Substitutions in a nanobody against a DUF2508 protein

The binder, a nanobody, covers a mostly helical surface of a DUF2508 domain-containing protein from Kurthia, where acidic and small polar side chains lie beside hydrophobic ones. All structures and outcomes here are computed, with each substitution's effect inferred from a modelled complex rather than measured.

Target sequence: MLEKFKVEDAQKAQWLYDSAEDTLAEIQTFLKAGHYAAAEIATEELHDNINQIRMLSKAKKDHDRLVRLAKSLKDKNIQAEVISCTSTHSI

Starting nanobody: QVQLQESGGGLVQAGGSLRLSCAASGSVSIIHSVGWYRQAPGKQRELVAVITERGIFIADSVKGRFTISRDNAKNTVYLQMDSLRPEDTAVYYCNAFLRGSGGEQYWGQGTQVTVSS

Predicted complex (target, then binder):
């Protein structure tokens, strides 16, 4: 979990993973019981969970690129700071 | 073993209202989703409503009369039943999935709802 996501996102990512696993099992139960409308609603929820996980993973990848760029600029004796996409943590 | 506790059933006149509650008894696990089911004598159990983390399903037979909601602070799900009809008479059961249980289902013992004409 920690290597795939930013530290501040780790708890949210875990919540989304756990919710996705639970929702997947619920879809199976609704399908087996013939409750197809309920299964459809659960499928939409699963899609949203996975999409949010993907967005957090992208934010980590983007952050890591900025960190590598800042390190490269600092090694050339140039002052630089990595700006997080959630700059509320700069304080 | 974890048991769900339904409450709020009883006898009510047609056109009246009841609110059922589903809470986990003896459990610290958070309710993830709840389905409300009902079974009238001699009939098959039927799904009435579902609430997931972000989604709600209401069966056509009760749409516009029943609503489902949750209170995460109390780890409780509610079924609000308005404009009750004699055909709503049944034992109502909650079925819950708990967070982190890997899809394990938990059932309540049921609560009787009787709607007199």
């Amino acid at each position: 979990m920690l290597e795939k996501f930013k530290v501040e996102d780790a708890q949210k990512a875990q919540w989304l993973y756990d919710s996705a696993e639970d929702t997947l099992a619920e879809i199976q139960t609704f399908l087996k019981a013939g409750h197809y409308a309920a299964a459809e609603i659960a499928t939409e929820e699963l899609h949203d969970n996975i999409n949010q996980i993907r967005m957090l993973s992208k934010a980590k990848k983007d952050h890591d690129r900025l960190v590598r760029l800042a390190k490269s600029l600092k090694d050339k004796n140039i002052q630089a700071e990595v700006i997080s996409c959630t700059s509320t943590h700069s304080i | 073993q974890v048991q769900l506790q339904e409450s709020g059933g009883g006898l009510v006149q047609a056109g009246g209202s009841l609110r059922l509650s589903c809470a986990a008894s003896g459990s610290v696990s958070i309710i993830h989703s709840v389905g409300w089911y009902r079974q009238a004598p001699g009939k098959q159990r039927e799904l009435v409503a579902v609430i997931t983390e972000r989604g709600i399903f209401i069966a056509d037979s009760v749409k516009g009369r029943f609503t489902i909601s949750r209170d995460n602070a109390k780890n409780t799900v509610y079924l609000q039943m308005d404009s009750l009809r004699p055909e709503d008479t049944a034992v109502y059961y909650c079925n819950a999935f708990l967070r982190g249980s890997g899809g394990e289902q938990y059932w309540g013992q049921g609560t009787q709802v009787t709607v007199s004409s």

Numbering runs sequentially along each chain, with no antibody scheme. Every substitution is in the binder. Each variant is made from and compared with the baseline, the best design so far.

1. Is predicted binding tighter or looser after F57G and L98K? Much looser. F57 in CDR2 rests against target A37 and A38, while L98 in CDR3 only grazes target D22. The variant cannot be placed reliably. Glycine removes a hydrophobic ring, a plausible cost, although the lysine may contribute.

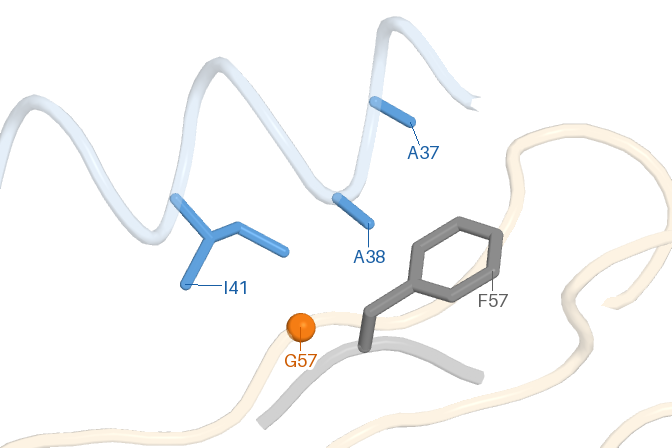
F57G near target A37, A38 and I41, with the old side chain gray, the new one orange and target residues blue. Dashes in these pictures mark polar contacts in a single prediction; some don't hold up in repeat predictions, and the text doesn't count them.

2. Do H32P and T52N reduce predicted affinity? Yes, it seems to fall sharply. H32 in CDR1 hydrogen-bonds to target S19 and E26 and lies against D22 and T23; T52 in CDR2 bonds to target E45. No dependable complex emerges. Proline cannot reproduce histidine's bonds and constrains the backbone, but either substitution could be responsible.

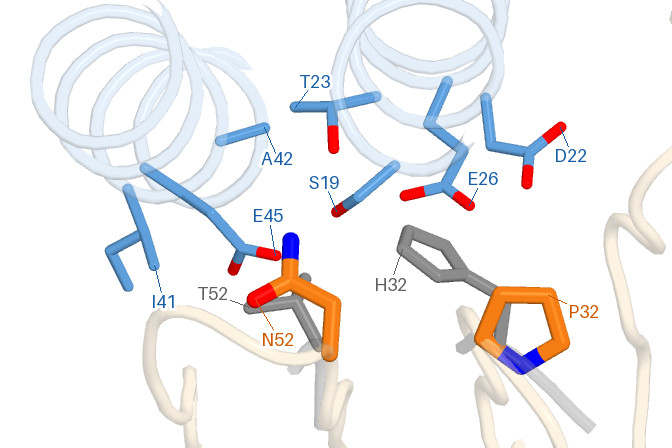
H32P and T52N laid onto the earlier design's pose, with target S19, D22, T23, E26 and E45.

3. Do F57V and G103M help, hurt or leave predicted binding alone? They hurt badly. F57 covers target A37 and A38, and G103 in CDR3 brushes target D22 and A25. The variant's placement is uncertain. Valine may be too short to replace the ring, though methionine's effect cannot be separated.

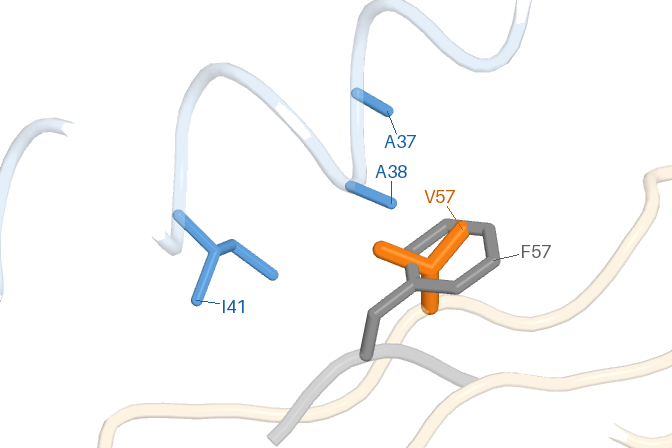
F57V beside target A37, A38 and I41.

4. Is V50W tolerated without loss of predicted affinity? Yes, and affinity even improves. V50 in CDR2 reaches only target F30, whereas tryptophan spans E26, F30, I41 and A42. The large ring probably fills space that valine leaves open. Elsewhere, the binder's hydrogen bond to target S19 from H32 gives way to one from R99. This becomes the baseline.

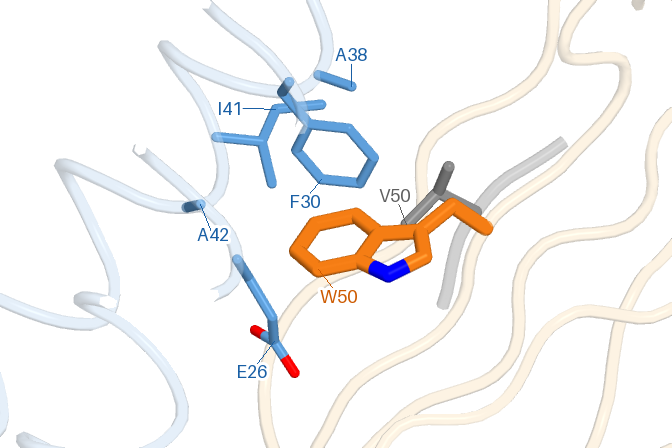
V50W among target E26, F30, A38, I41 and A42.

5. Is the binder predicted to be weaker or stronger with S33K and R99L? Far weaker. S33 in CDR1 hydrogen-bonds to target E26. R99 in CDR3 lies against target W15 and bonds to its backbone and to S19. The variant finds no reliable position. Leucine's side chain cannot form hydrogen bonds, and lysine may be too long for serine's place.

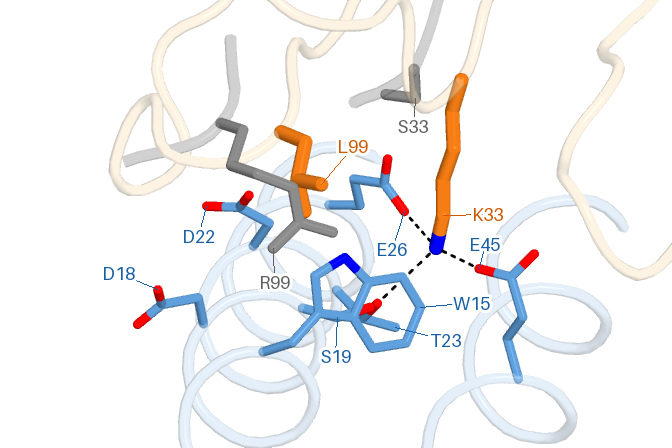
R99L and S33K with target W15, S19, E26 and neighbours.

6. Is modelled binding tighter or looser after G103S? Looser. Glycine and serine both just skim target A25. Binder H32 gains a hydrogen bond to target T23, but binder R99 and Q105 lose theirs to target S19 and T29. The local contact explains little; a shift in CDR3 is possible.

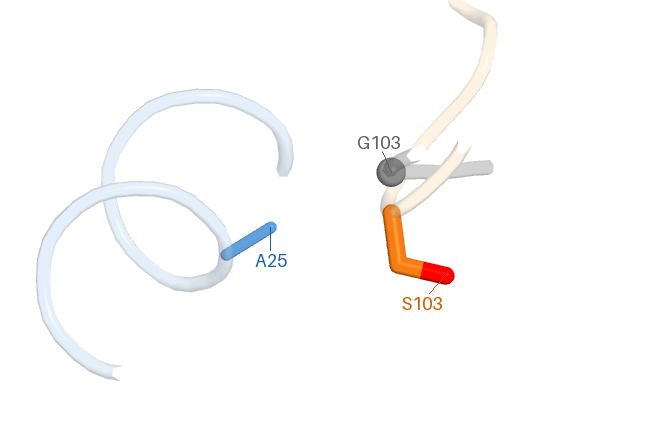
G103S beside target A25.

7. Do R99W and G103S reduce expected affinity? Yes, severely. R99 engages target W15 and S19, and G103 grazes target A25, but the variant's contacts cannot be read with confidence. G103S alone costs less, so tryptophan probably adds to the loss, perhaps through its bulk.

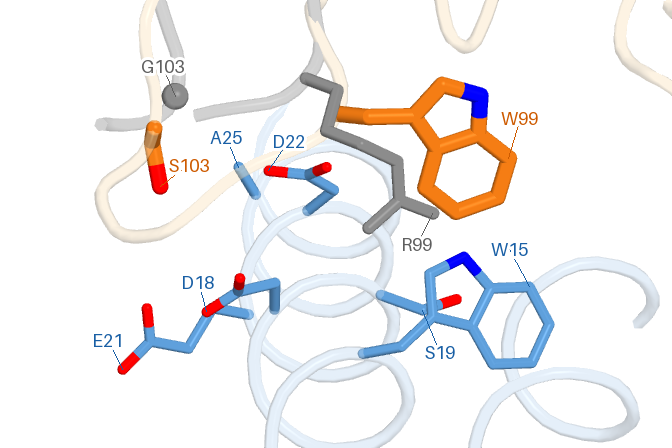
R99W and G103S with target W15, S19, A25 and neighbours.

8. Is R99Y predicted to help, hurt or be neutral? It hurts. Tyrosine leans against target W15 and S19 but makes neither of arginine's hydrogen bonds. Binder H32 gains a bond to target S19 as binder E53 loses one. Ring contact alone seems a poor substitute for polar bonding here.

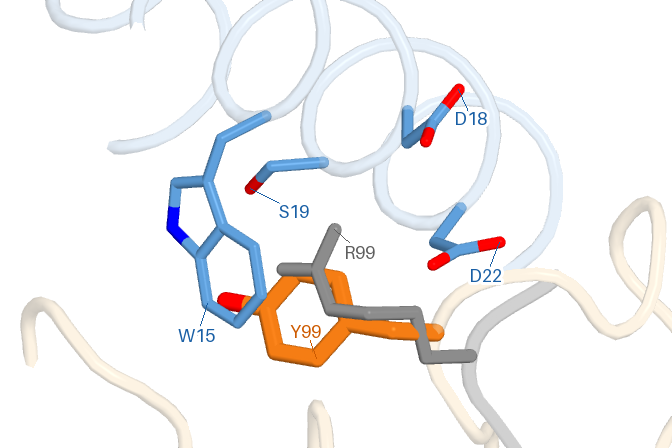
R99Y near target W15, D18, S19 and D22.

9. Are F97R and S101R tolerated without loss of predicted affinity? Yes, it rises. F97 in CDR3 lies against target A25, E26 and T29. Arginine stays against A25 and E26, adding a salt bridge to E26 and hydrogen bonds to T29 and the A25 backbone. Binder W50 also gains a bond to target E26, while binder H32 trades E26 for T23. Neither residue at CDR3 position 101 makes steady contact, so charge pairing at 97 is an attractive but unisolated explanation. Both substitutions enter the baseline.

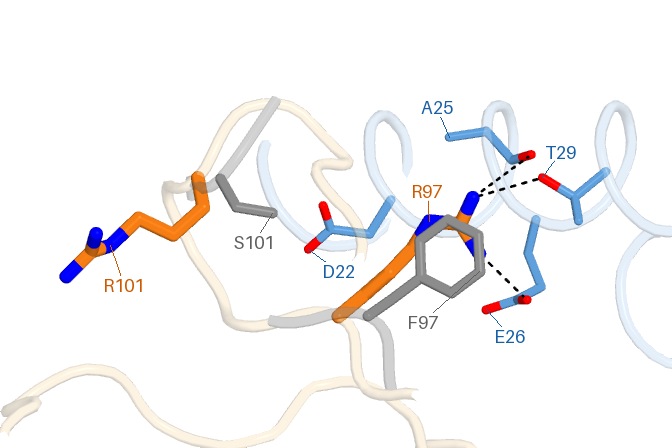
F97R and S101R with target D22, A25, E26 and T29.

10. Is the modelled binder weaker or stronger with W50V and T52Y? Much weaker. W50 bonds to target E26 and covers F30, I41 and A42, while T52 bonds to target E45. No trustworthy complex results. Valine undoes the gain of variant 4, and tyrosine may crowd threonine's site.

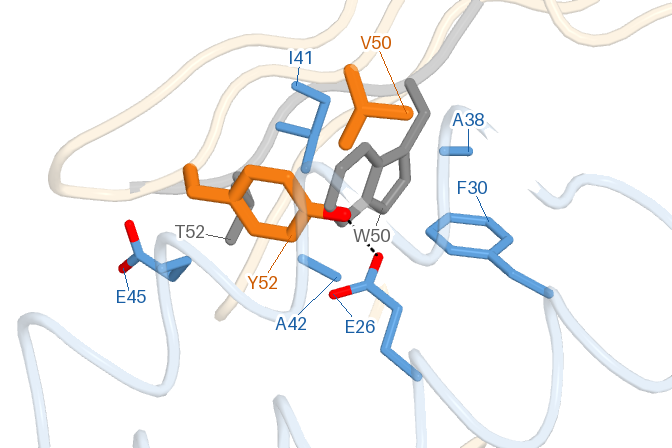
W50V and T52Y with target E26, F30, A38, I41, A42 and E45.

11. Is predicted binding tighter or looser after E53K and G100K? Far looser. E53 in CDR2 sits close to the like-charged target E45, but hydrogen-bonds to target W15 and S19. Lysine only rests against W15. In CDR3, G100 brushes target D18 and D22, while K100 holds no steady contact. Neither new charge finds an acidic partner, and binder W50, R97 and R99 lose hydrogen bonds.

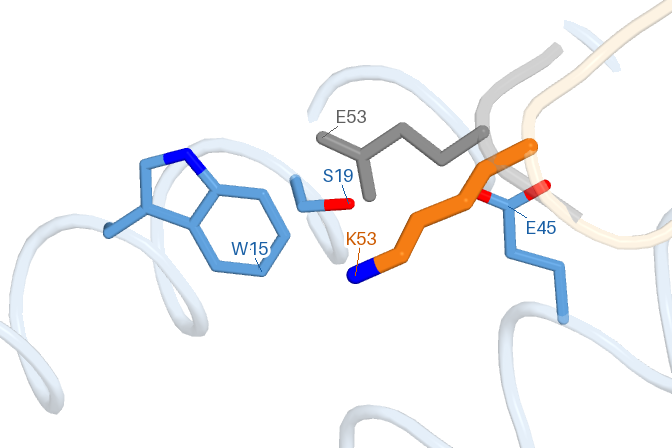
E53K near target W15, S19 and E45.

12. Do H32S and E53H reduce computed affinity? Yes, it seems to decrease. Serine bonds to target D22 but gives up H32's contact with target S19 and bond to T23. Histidine at 53 merely skims target S19 and E45, without glutamate's bonds. Binder W50, T52 and R97 also lose bonds, which together may outweigh any relief of charge repulsion.

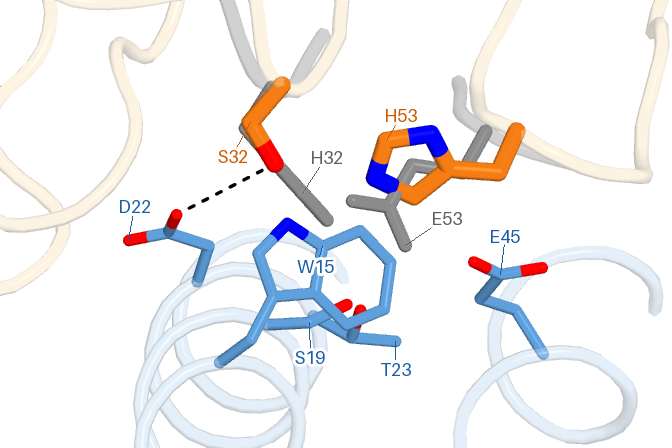
H32S and E53H with target W15, S19, D22, T23 and E45.

13. How do R54M and R97K rate for predicted binding: helpful, harmful or neutral? Very harmful. R54 in CDR2 forms a salt bridge with target D48, as R97 does with target E26. The variant cannot be positioned reliably. Methionine removes one charge, and lysine keeps the other without arginine's broad hydrogen-bonding group; either could matter.

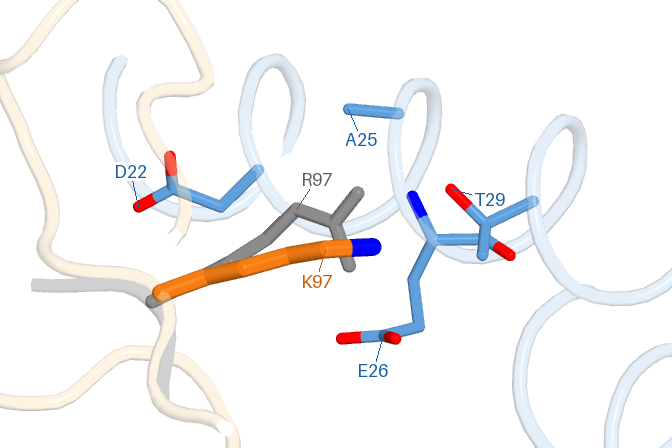
R97K laid onto the earlier design's pose, with target D22, A25, E26 and T29.

14. Is G100Y tolerated without loss of predicted affinity? No, a great deal is lost. Glycine brushes target D18 and D22, and tyrosine only grazes W15 and D18. Binder I30 loses contact with target W15, and binder R99 and W50 lose bonds to the target's W15 backbone and E26. The ring adds little and may distort a loop that relies on glycine.

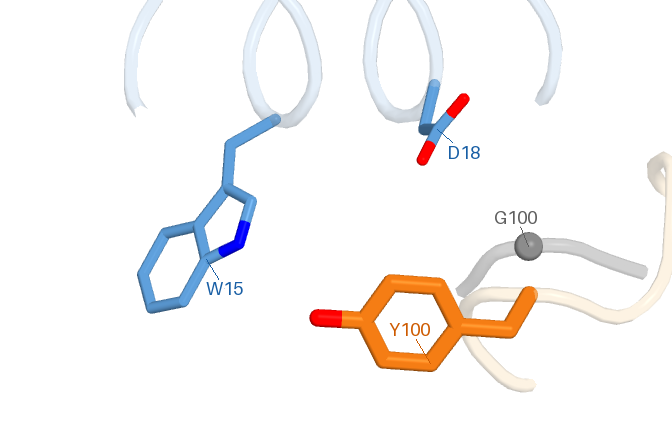
G100Y beside target W15 and D18.

15. Is the binder expected to be weaker or stronger with W50V and R97F? Much weaker. Valine just reaches target F30 and A38, losing tryptophan's broad coverage and bond to E26. Phenylalanine lies against target E26 and T29 without arginine's salt bridge or hydrogen bonds. Binder H32 regains its bond to target E26, apparently too little compensation for restoring both starting residues.

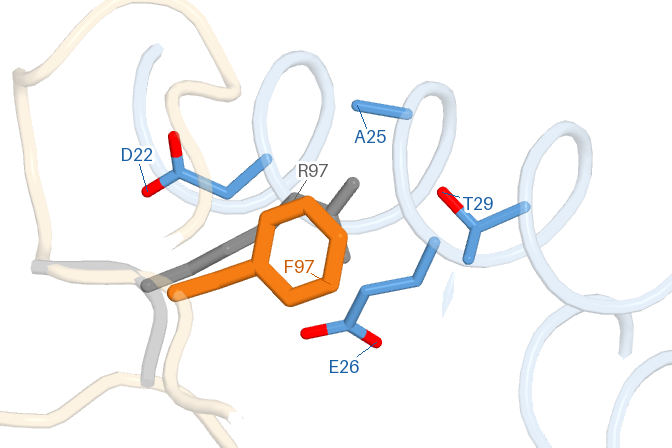
R97F near target D22, A25, E26 and T29.

16. Is modelled binding tighter or looser after H32T and F57I? Far looser. H32 contacts target S19, D22 and T23, and F57 covers target A37, A38 and I41. The variant's placement is unreliable. Smaller, branched side chains may fail to span these surfaces, though their separate effects are unknown.

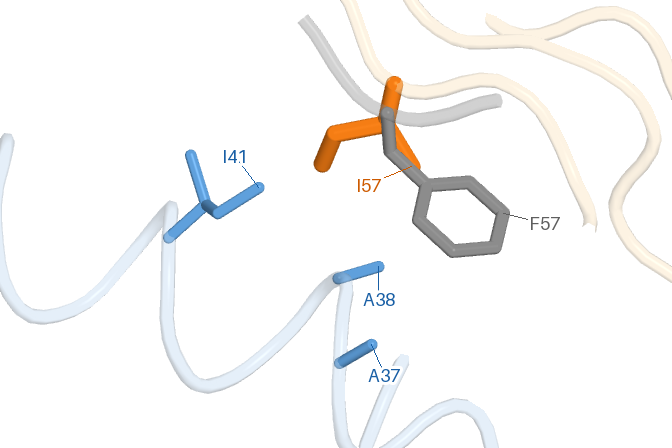
F57I beside target A37, A38 and I41.

17. Does G103P reduce predicted affinity? No, it seems steady, and the baseline stays. G103 bonds through its backbone to target D22, whereas proline, lacking a backbone NH, only brushes target A25. Binder G100 picks up a backbone bond to D22, which may compensate. Glycine is therefore not strictly required at 103.

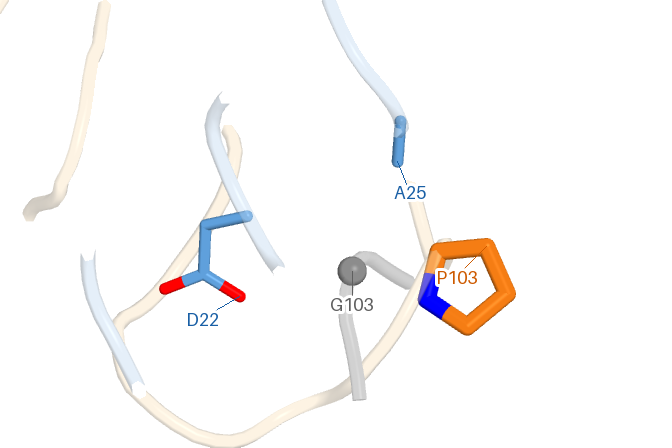
G103P near target D22 and A25.

18. Are T52Q and R99H predicted to help, hurt or be neutral? They help. Glutamine stays against target E45 but, being longer than threonine, bonds to target T23 instead. Histidine loses arginine's bond to the target W15 backbone, keeps the one to S19, and lies against W15, D18 and S19. Binder E53, R54 and G55 gain backbone bonds to target E45, although E53 loses its bond to target S19 and R54 its contact against D48. Neither substitution can be credited alone, and both join the baseline.

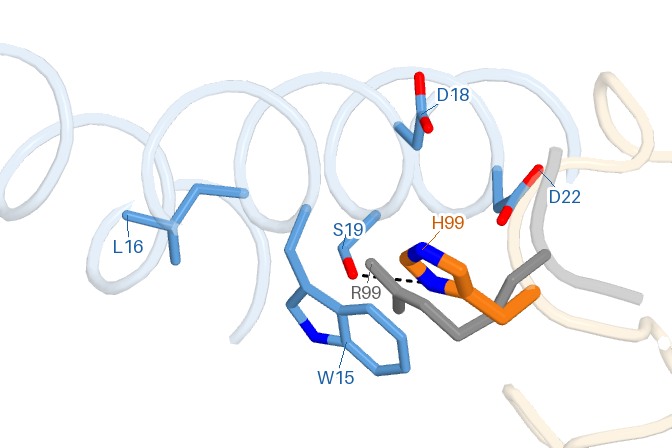
R99H among target W15, L16, D18, S19 and D22.

19. Are S33R and G55L tolerated without loss of expected affinity? No, it drops steeply. S33 bonds to target E26, and the backbone of G55 in CDR2 bonds to target E45. No credible complex forms in the prediction. Arginine may crowd the region around E26, or leucine may disturb the CDR2 turn.

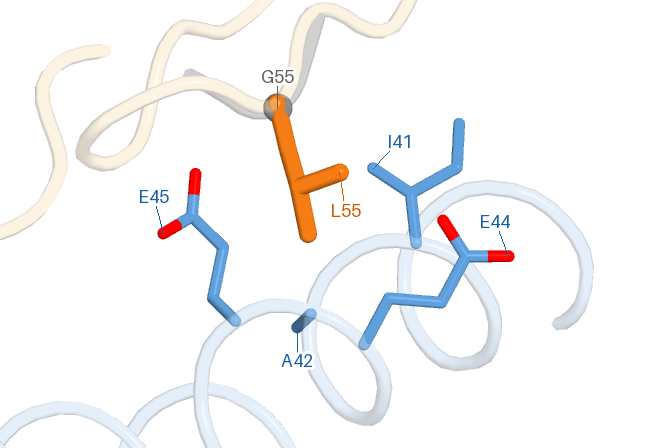
G55L laid onto the earlier design's pose, with target I41, A42, E44 and E45.

The best design is variant 18, carrying V50W, T52Q, F97R, R99H and S101R. Its modelled interface is confident, and it is predicted to bind far better than the start.

Final nanobody: QVQLQESGGGLVQAGGSLRLSCAASGSVSIIHSVGWYRQAPGKQRELVAWIQERGIFIADSVKGRFTISRDNAKNTVYLQMDSLRPEDTAVYYCNARLHGRGGEQYWGQGTQVTVSS

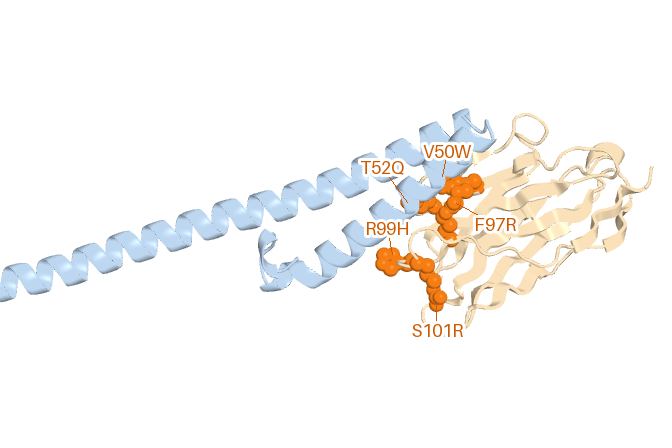
The whole final complex, with the target pale blue, the binder pale orange and side chains that differ from the start as orange spheres.

The predictions favor a large aromatic at binder position 50, covering target F30 and A42 and bonding to E26; this is the only gain traced to a single substitution. They also favor surrounding target E26 with polar partners, including a small serine at 33 and a salt-bridging arginine at 97. Phenylalanine at 57 suits the hydrophobic patch of target A37, A38 and I41, though its replacements all come in pairs.

Toward target W15, S19 and T23, the favored side chains combine close contact with hydrogen bonding: histidine at 32, glutamine at 52, and histidine or arginine at 99. Backbone bonds complete the interface, from binder 53 to 55 onto target E45 and from glycines 100, 102 and 103 onto target D22.

The predictions argue against tyrosine at 99 or 100 and serine at 103, and less directly against shrinking 50 or 57. They give no support to adding positive charge simply because the target is acidic: variants with lysine or arginine at 33, or lysines at 53 and 100, are all predicted to bind far more weakly.